# Fitting a minibinder to a Serendipita DRBM domain-containing protein

The starting design is an 81-residue helical minibinder that meets its target mainly through helices 3 and 4. The target is a DRBM domain-containing protein from Serendipita vermifera MAFF 305830, possibly a single domain of it. All structures here are predictions, and all outcomes are computed from them rather than measured.

Target sequence: MSANQPTAPHIAPPNHPPDYWRQLLNALATSCNLRFRSDLEYVEEQRAWWATYHLLNPDNTNANYLGMDNGTSQDIAKEWAARQSYETLVTLIQQWTQAASQT

Starting binder: MITLRELFEEIAKKGYGDSEEGIRELAEEYFEENGVEITPELLDVIASNVYKIFRSPLSEAKIMEELESLAEMLLERFRAR

Predicted starting complex, target first:
């Protein structure tokens, strides 16, 4: 089944407005004093853009992975990757808060 | 007991990267065996990210780097303080 090999790239953003998750991610990261960057790659075989978000070190090099996804355009790929990254970051913050309160 | 990095490497070796649900089940078993209480939300995040990374266009070496950086971030928080 061709549909279950690489998944078909996203053709639309997951939500309205089309930058909903990017706005949420930026607000969350800012509230935690974290910086991040998206990196893009076009994959010819899939005819798709892939976006990956990483936290940034003070020297602007990439640190920890946050999230990754794809889409038929750069903006779609970034928006889906931002959704993934937001869910990773918010879940991590919940764990950080829980761990800190138990000591 | 094995580290989260070792768990991700085992998933890669056994081809479990084909199924997000399978990855989630293995991660859940890993945490149960090691006595680590983990939320369903974190299991979902682990499974989703690992699945996506394995399906990405990255080289095998880069895939393991991204998995390692994810595992490092998770492990720092479970160690608390």
């Amino acid at each position: 089944m061709s549909a279950n090999q690489p998944t078909a790239p996203h053709i639309a953003p997951p939500n309205h407005p089309p930058d909903y998750w990017r706005q949420l991610l930026n607000a969350l990261a800012t509230s935690c004093n974290l910086r991040f960057r998206s990196d893009l790659e076009y994959v010819e075989e899939q005819r798709a853009w892939w976006a990956t978000y990483h936290l940034l070190n003070p020297d602007n090099t990439n640190a920890n992975y946050l999230g990754m996804d794809n889409g038929t355009s750069q903006d779609i790929a970034k928006e889906w990757a931002a959704r993934q990254s937001y869910e990773t970051l918010v879940t991590l913050i919940q764990q950080w808060t829980q761990a800190a309160s138990q000591t | 007991m094995i580290t989260l990095r070792e768990l991700f490497e085992e998933i890669a070796k056994k081809g479990y990267g084909d199924s997000e649900e399978g990855i989630r089940e293995l991660a859940e078993e890993y945490f149960e065996e090691n006595g680590v209480e983990i939320t369903p939300e974190l299991l979902d995040v682990i499974a989703s990210n690992v699945y996506k990374i394995f399906r990405s266009p990255l080289s095998e070496a880069k895939i393991m780097e991204e998995l390692e950086s994810l595992a490092e971030m998770l492990l720092e928080r479970f160690r608390a303080r």

Binder helix 3 follows a target helix, placing L42, V45, S48 and N49 along the stretch from target Q84 to Q95. Binder K52 through L58 then cross the target's strands near W50, M68 and D69. Helix 4 runs past target H54, the loop bearing Y65, and L92 and W96. Each design below is made from the baseline, the best design so far, and compared with it.

## 1. N49K/L74N

This pair ranks far lower than the starting design, and no reliable binding pose emerges. Binder N49 ordinarily hydrogen-bonds to target Y65, Q84 and T88, a network that a long, charged lysine is unlikely to reproduce. Binder L74 only grazes target L92, so position 49 is the likelier cause, though the two are not separated.

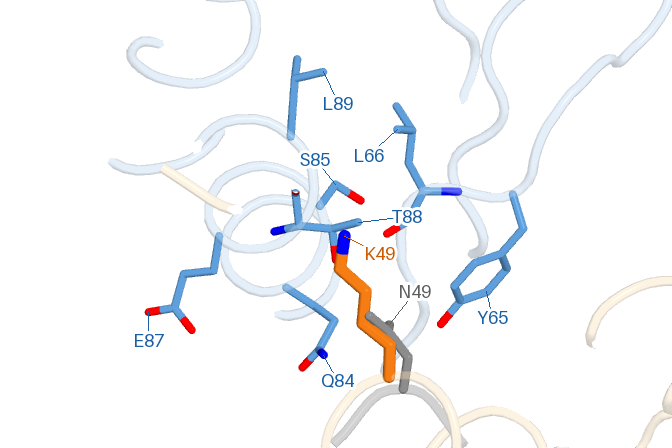
N49K, laid onto the earlier pose near target Y65, Q84 and T88, with the old side chain gray, the new one orange and target residues blue. These views use one predicted model apiece and draw its polar contacts as dashes; only those that persist from model to model count as bonds in the text.

## 2. S48Q/I53L

Computed binding goes down with S48Q/I53L. In binder helix 3, glutamine keeps serine's hydrogen bond to target Q84, and leucine adds target M68 to the contact with Y65. The cost may lie nearby: binder N49 loses its bond to target Q84, and binder L70 leaves target Y65.

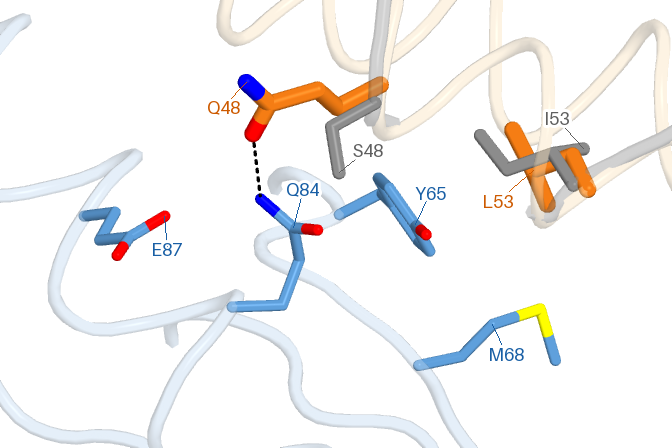
S48Q and I53L beside target Y65, M68 and Q84.

## 3. L42I/I53Y/R55S

These three helix 3 substitutions rank much worse. Isoleucine 42 retains target Q95 but loses T91, tyrosine 53 gives up target Y65, and serine 55 makes a backbone hydrogen bond to target Q46. The pose shifts, taking binder K52 off target W50 and M68. The aromatic ring may be too bulky for the space isoleucine filled.

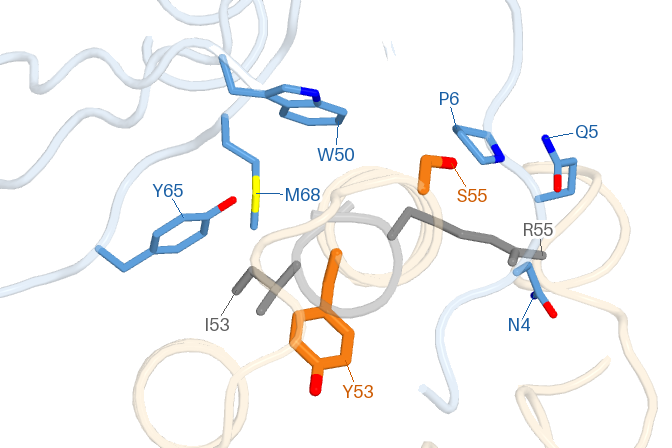
I53Y and R55S near target Q5, W50, Y65 and M68.

## 4. L58F/M73L

The calculation favors L58F/M73L, which becomes the baseline. In the loop after helix 3, leucine 58 reached only target M68, whereas phenylalanine also covers target E41 and W50. A broad ring plausibly suits this surface of the strands. In helix 4, leucine 73 keeps methionine's contacts with target N64 and L92 but drops L66. Either substitution could contribute to the gain.

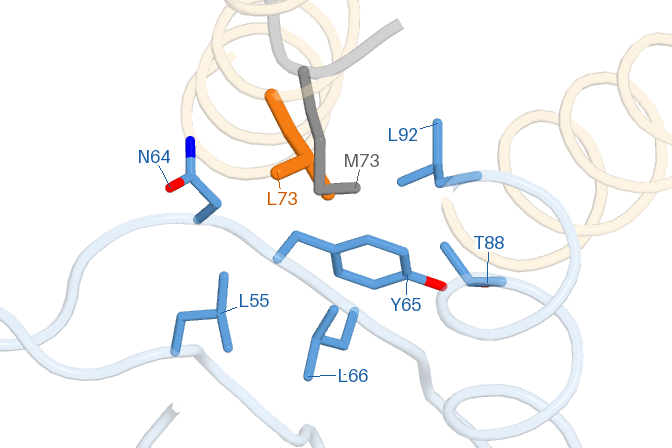
M73L among target N64, L66 and L92.

## 5. I53Y/R77N

With I53Y/R77N, computed binding falls sharply. Tyrosine 53 now contacts both target Y65 and M68, yet binder N49 loses its hydrogen bond to target Q84. In helix 4, the short asparagine hardly reaches target W96, against which arginine lay. Both designs containing tyrosine 53 have fared badly, although each has other changes.

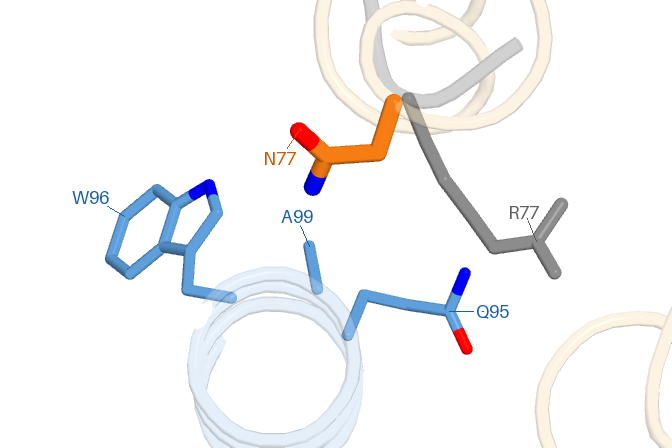
R77N near target Q95, W96 and A99, with the old binder laid onto the new pose.

## 6. E41T/E72Q

This design ranks level with the baseline, which stays. Threonine 41 in helix 3 settles against target T91, while binder V45 loses target E87. Position 72 in helix 4 only brushes target N64 as either residue. Neither glutamate's charge appears important at these margins of the interface.

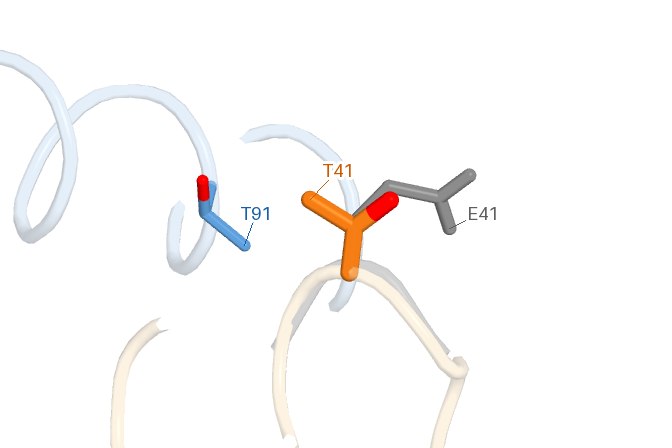
E41T next to target T91.

## 7. K52V/L73H/R77I

Computed binding is essentially unchanged, and the baseline stands. Valine 52 surrenders the salt bridge to target D69 but stays against W50 and M68. Histidine 73 keeps target N64 and L92 and hydrogen-bonds to the backbone of Y65, while isoleucine 77 spreads over target L92, Q95 and W96. The salt bridge is thus dispensable in this combination, perhaps because the new contacts compensate.

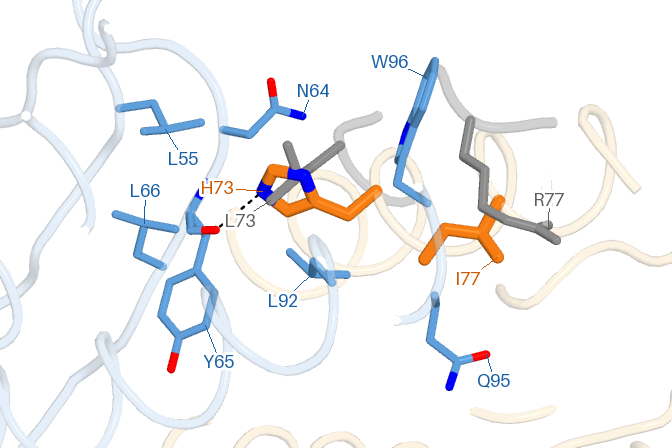
L73H and R77I beside target N64, Y65, L92 and W96.

## 8. D18G/L70T/R77Y

By the score, this design is inferior. Binder loop position 18 has no lasting target contact, though glycine could loosen the fold. Tyrosine 77 meets target W96 and A99. Threonine 70 still touches target Y65 but offers its ring less nonpolar surface than leucine, and binder N49 loses its hydrogen bond to that tyrosine. Poorer support for target Y65 is one possible explanation.

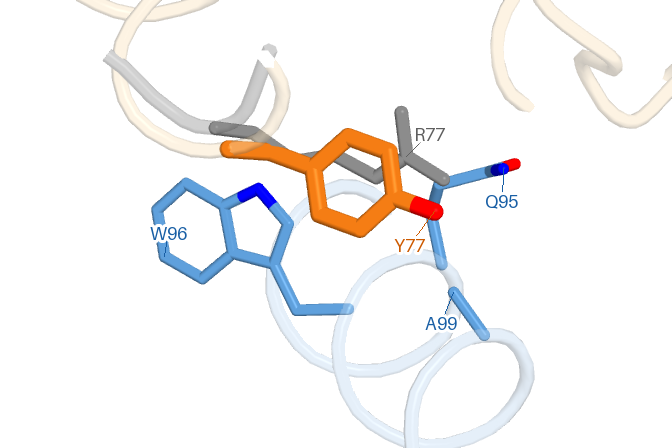
R77Y near target Q95, W96 and A99.

## 9. K52E/E66K/L70N

The combination is strongly disfavored by the calculation. Glutamate 52 puts negative charge beside target D69, replacing an attraction with a likely repulsion. Asparagine 70 leaves target Y65. Lysine 66 in helix 4 finds a salt bridge to target E41 and a hydrogen bond to target T52, but the pose shifts and binder N49 loses its bond to target Y65. The new ion pair apparently cannot offset the disruption.

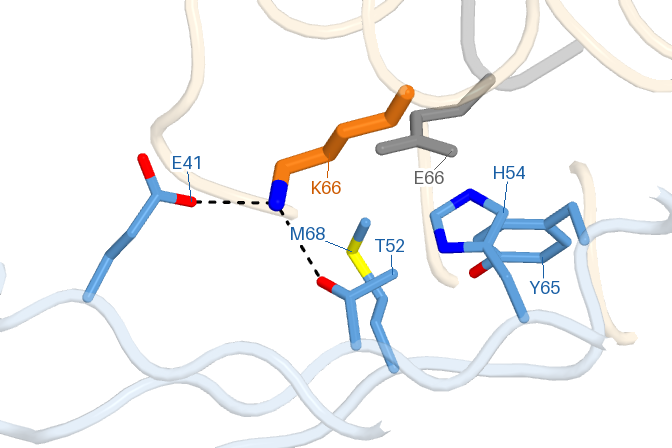
E66K among target E41, T52, H54 and M68.

## 10. I38L/I53M/P57G

This trio ranks higher and is carried forward with L58F/M73L as the baseline. Methionine 53 spans target Y65 and M68, and since leucine and tyrosine could also reach both, any advantage may come from its slender, flexible shape. Glycine 57 sheds proline's contacts with target V43 and W50, perhaps letting the loop settle differently. Binder K52 takes over from N49 in bonding to target Q84. Loop position 38 remains at the fringe of target Q95, and no substitution can be credited alone.

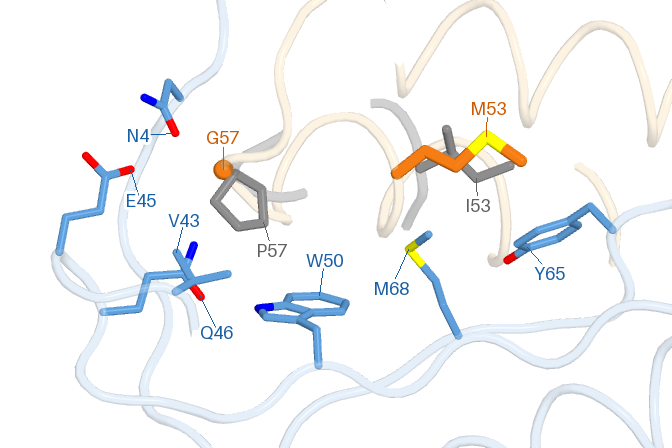
I53M and P57G near target V43, Q46, W50, Y65 and M68.

## 11. R55Q/R77L

The ranking hardly moves, so neither substitution is kept. Position 55 bonds to target Q46 through its backbone, which glutamine can do as well as arginine. Leucine 77 holds target L92 but loses W96. Neither arginine seems to be needed for its charge.

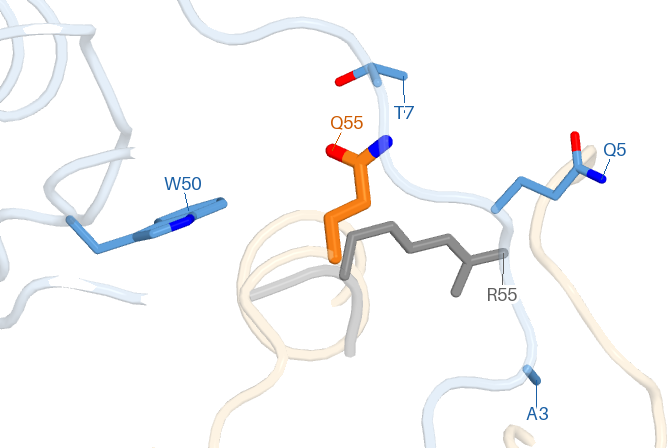
R55Q near target A3, Q5, T7 and W50.

## 12. E29Q/V45I/I46A

This design ranks below the baseline. Isoleucine 45 touches the same target residues as valine, E87, T88 and T91, and binder positions 29 and 46 make no persistent target contact. The bond to target Q84 passes from binder K52 back to N49. These contacts do not explain the decline, though alanine 46 might weaken the binder's own packing.

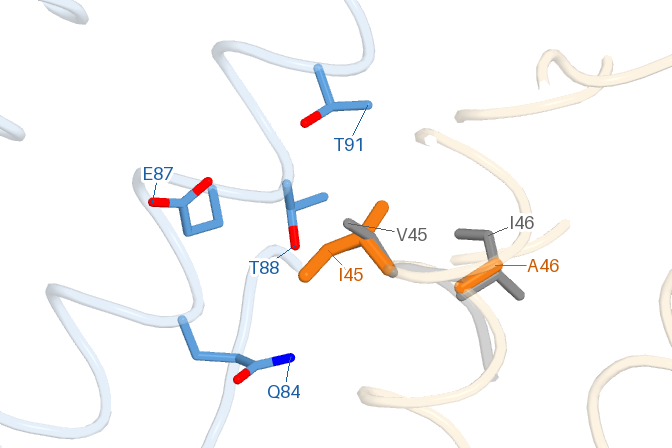
V45I and I46A opposite target E87, T88 and T91.

## 13. R55P/F58L

R55P/F58L lowers computed binding. Proline keeps the backbone bond to target Q46 and adds contact with N4, but it may strain the end of helix 3. Leucine 58 reaches the same target residues as phenylalanine, E41, V43, W50 and M68, presumably covering less of them. The result is consistent with a preference for the ring without isolating it.

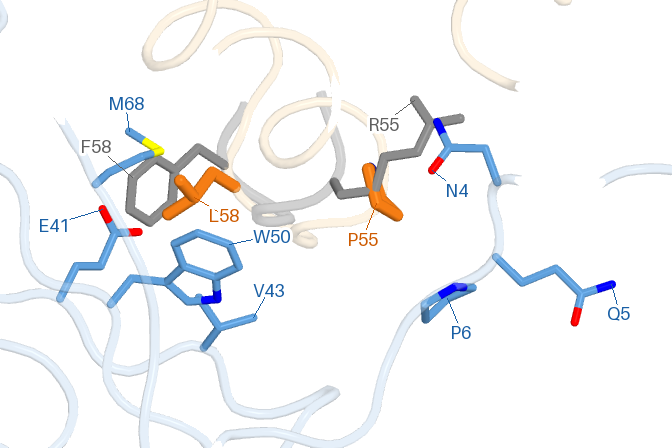
R55P and F58L near target N4, V43, W50 and M68.

## 14. L42N/E66T

The calculation disfavors this pair. Asparagine 42 hydrogen-bonds to target T91 and Q94 but abandons L92 and Q95, and binder E37 and T39 lose their bonds to target Q95. The shorter threonine 66 no longer bonds to target H54. Exposed polar contacts, which compete with water, are probably a poor exchange for leucine's nonpolar fit.

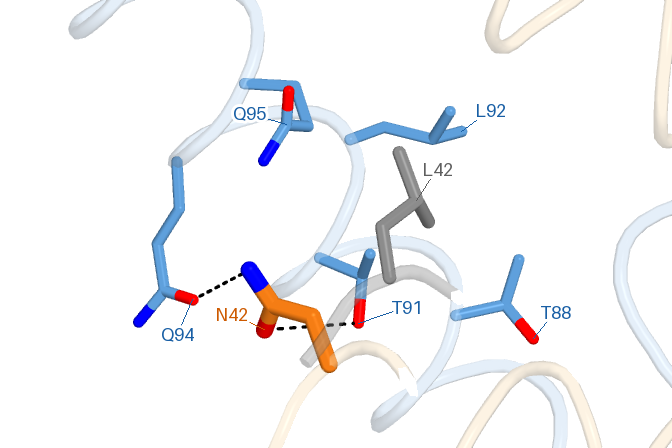
L42N beside target T91, L92, Q94 and Q95.

## 15. T39H/K52M/R55Y

This design is far inferior by the score, with no dependable pose to inspect. It replaces the loop threonine that hydrogen-bonds to target Q95, removes the lysine's links to target D69 and Q84, and adds bulk at binder position 55. Valine was tolerated at 52 earlier, so lost charge alone is an unconvincing explanation.

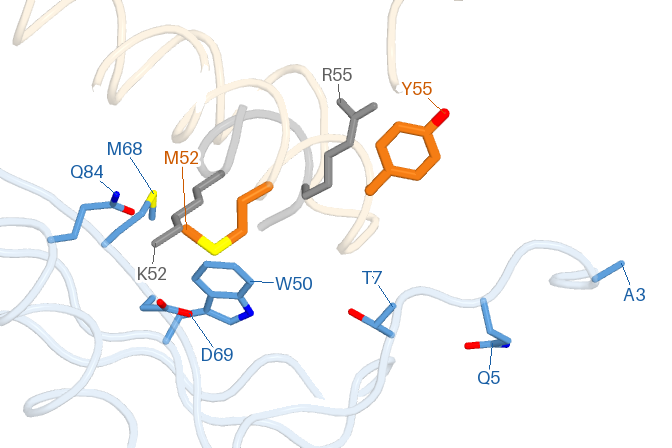
K52M and R55Y near target Q5, W50, D69 and Q84.

## 16. V45E/L73K

Computed binding drops steeply with V45E/L73K. Glutamate 45 gains a hydrogen bond to target Q84 but sits close to the like-charged target E87. Lysine 73 lies against target A63 and N64, leaving L92. Both substitutions put charge where a nonpolar side chain met the target helix, and either could be costly.

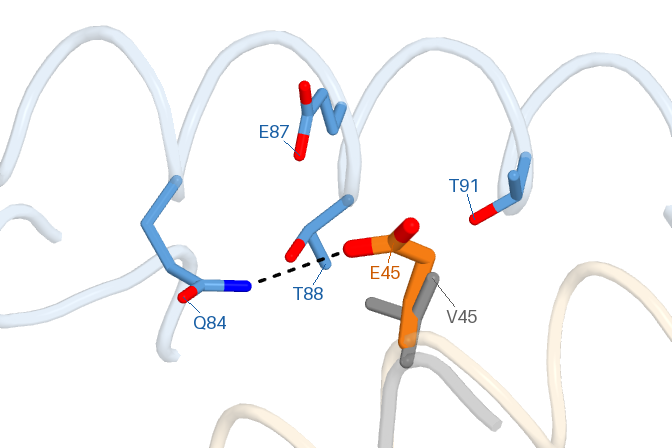
V45E among target Q84, E87, T88 and T91.

## 17. L38M/L74Y

Here the ranking is worse. Tyrosine 74 in helix 4 gains a hydrogen bond to target T91 and closer contact with L92, while methionine 38 makes no lasting contact. Binder L42 loses target L92, and binder T39 loosens its hold on target Q95. The tyrosine may gain its contacts by displacing useful neighbors.

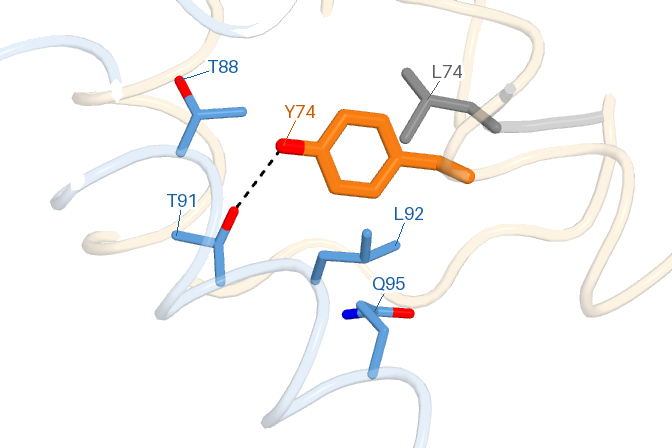
L74Y near target T88, T91, L92 and Q95.

## 18. K52Q/L73D

This pair ranks far below the baseline. Glutamine 52 hydrogen-bonds to target D69 and the backbone of M68 but no longer lies against W50, and binder R55 picks up a salt bridge to target D69. Aspartate 73 bonds to target N64 and, like lysine before it, loses L92. The added polar links seem not to replace the lost nonpolar contact.

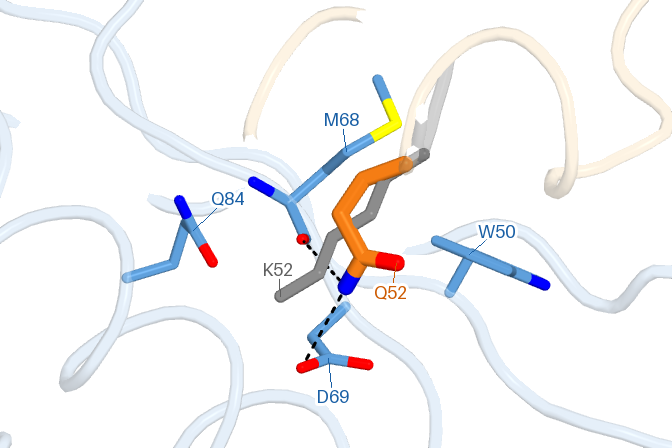
K52Q beside target W50, M68, D69 and Q84.

## 19. L73F/R77L

The calculation rates this design about equal to the baseline, which is retained. Phenylalanine 73 keeps target N64 and L92 and adds L55, while leucine 77 only skims target L92 and W96. Position 73 appears to have room for an uncharged ring, though its extra contact brings no net gain here.

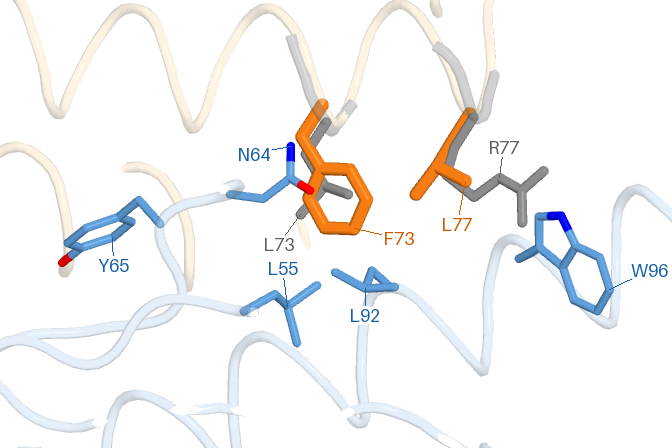
L73F and R77L near target L55, N64, L92 and W96.

## The resulting design and what the target wants

The best design is the tenth, carrying I38L/I53M/P57G/L58F/M73L. It ranks far above the start, and its interface is predicted with confidence.

Final binder: MITLRELFEEIAKKGYGDSEEGIRELAEEYFEENGVELTPELLDVIASNVYKMFRSGFSEAKIMEELESLAELLLERFRAR

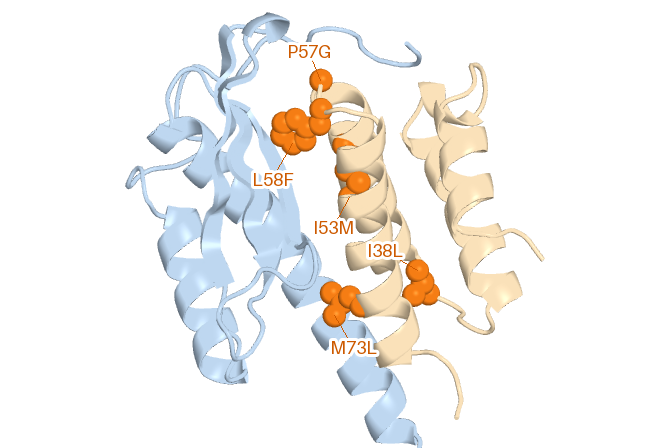
The whole final complex, with the target pale blue, the binder pale orange and side chains that differ from the start as orange spheres.

Most positions were changed only in combination, so these preferences are inferences. Along the target helix, the predictions favor leucine at binder position 42 and valine at 45, flanked by hydrogen-bonding residues: T39 for target Q95, and S48 and N49 for the region around target Q84, T88 and Y65.

Across the target's strands, they favor flexible methionine at binder position 53 and phenylalanine at 58, with glycine at 57. Lysine at 52 offers both a nonpolar stem for target W50 and M68 and a charge for D69, although valine is tolerated in one combination.

In binder helix 4, the preferred design keeps E66 for target H54 and L70 for target Y65. Position 73 suits an uncharged side chain that reaches target L92, with histidine and phenylalanine tolerated in place of leucine. Position 77 accepts arginine, isoleucine or leucine.

The predictions argue against acidic residues facing target D69 or E87, charge at binder position 73, lysine at 49, tyrosine at 53, and polar replacements for the leucines at 42 and 70. A new hydrogen bond or salt bridge is not enough to raise computed binding when it comes at the expense of the surrounding fit.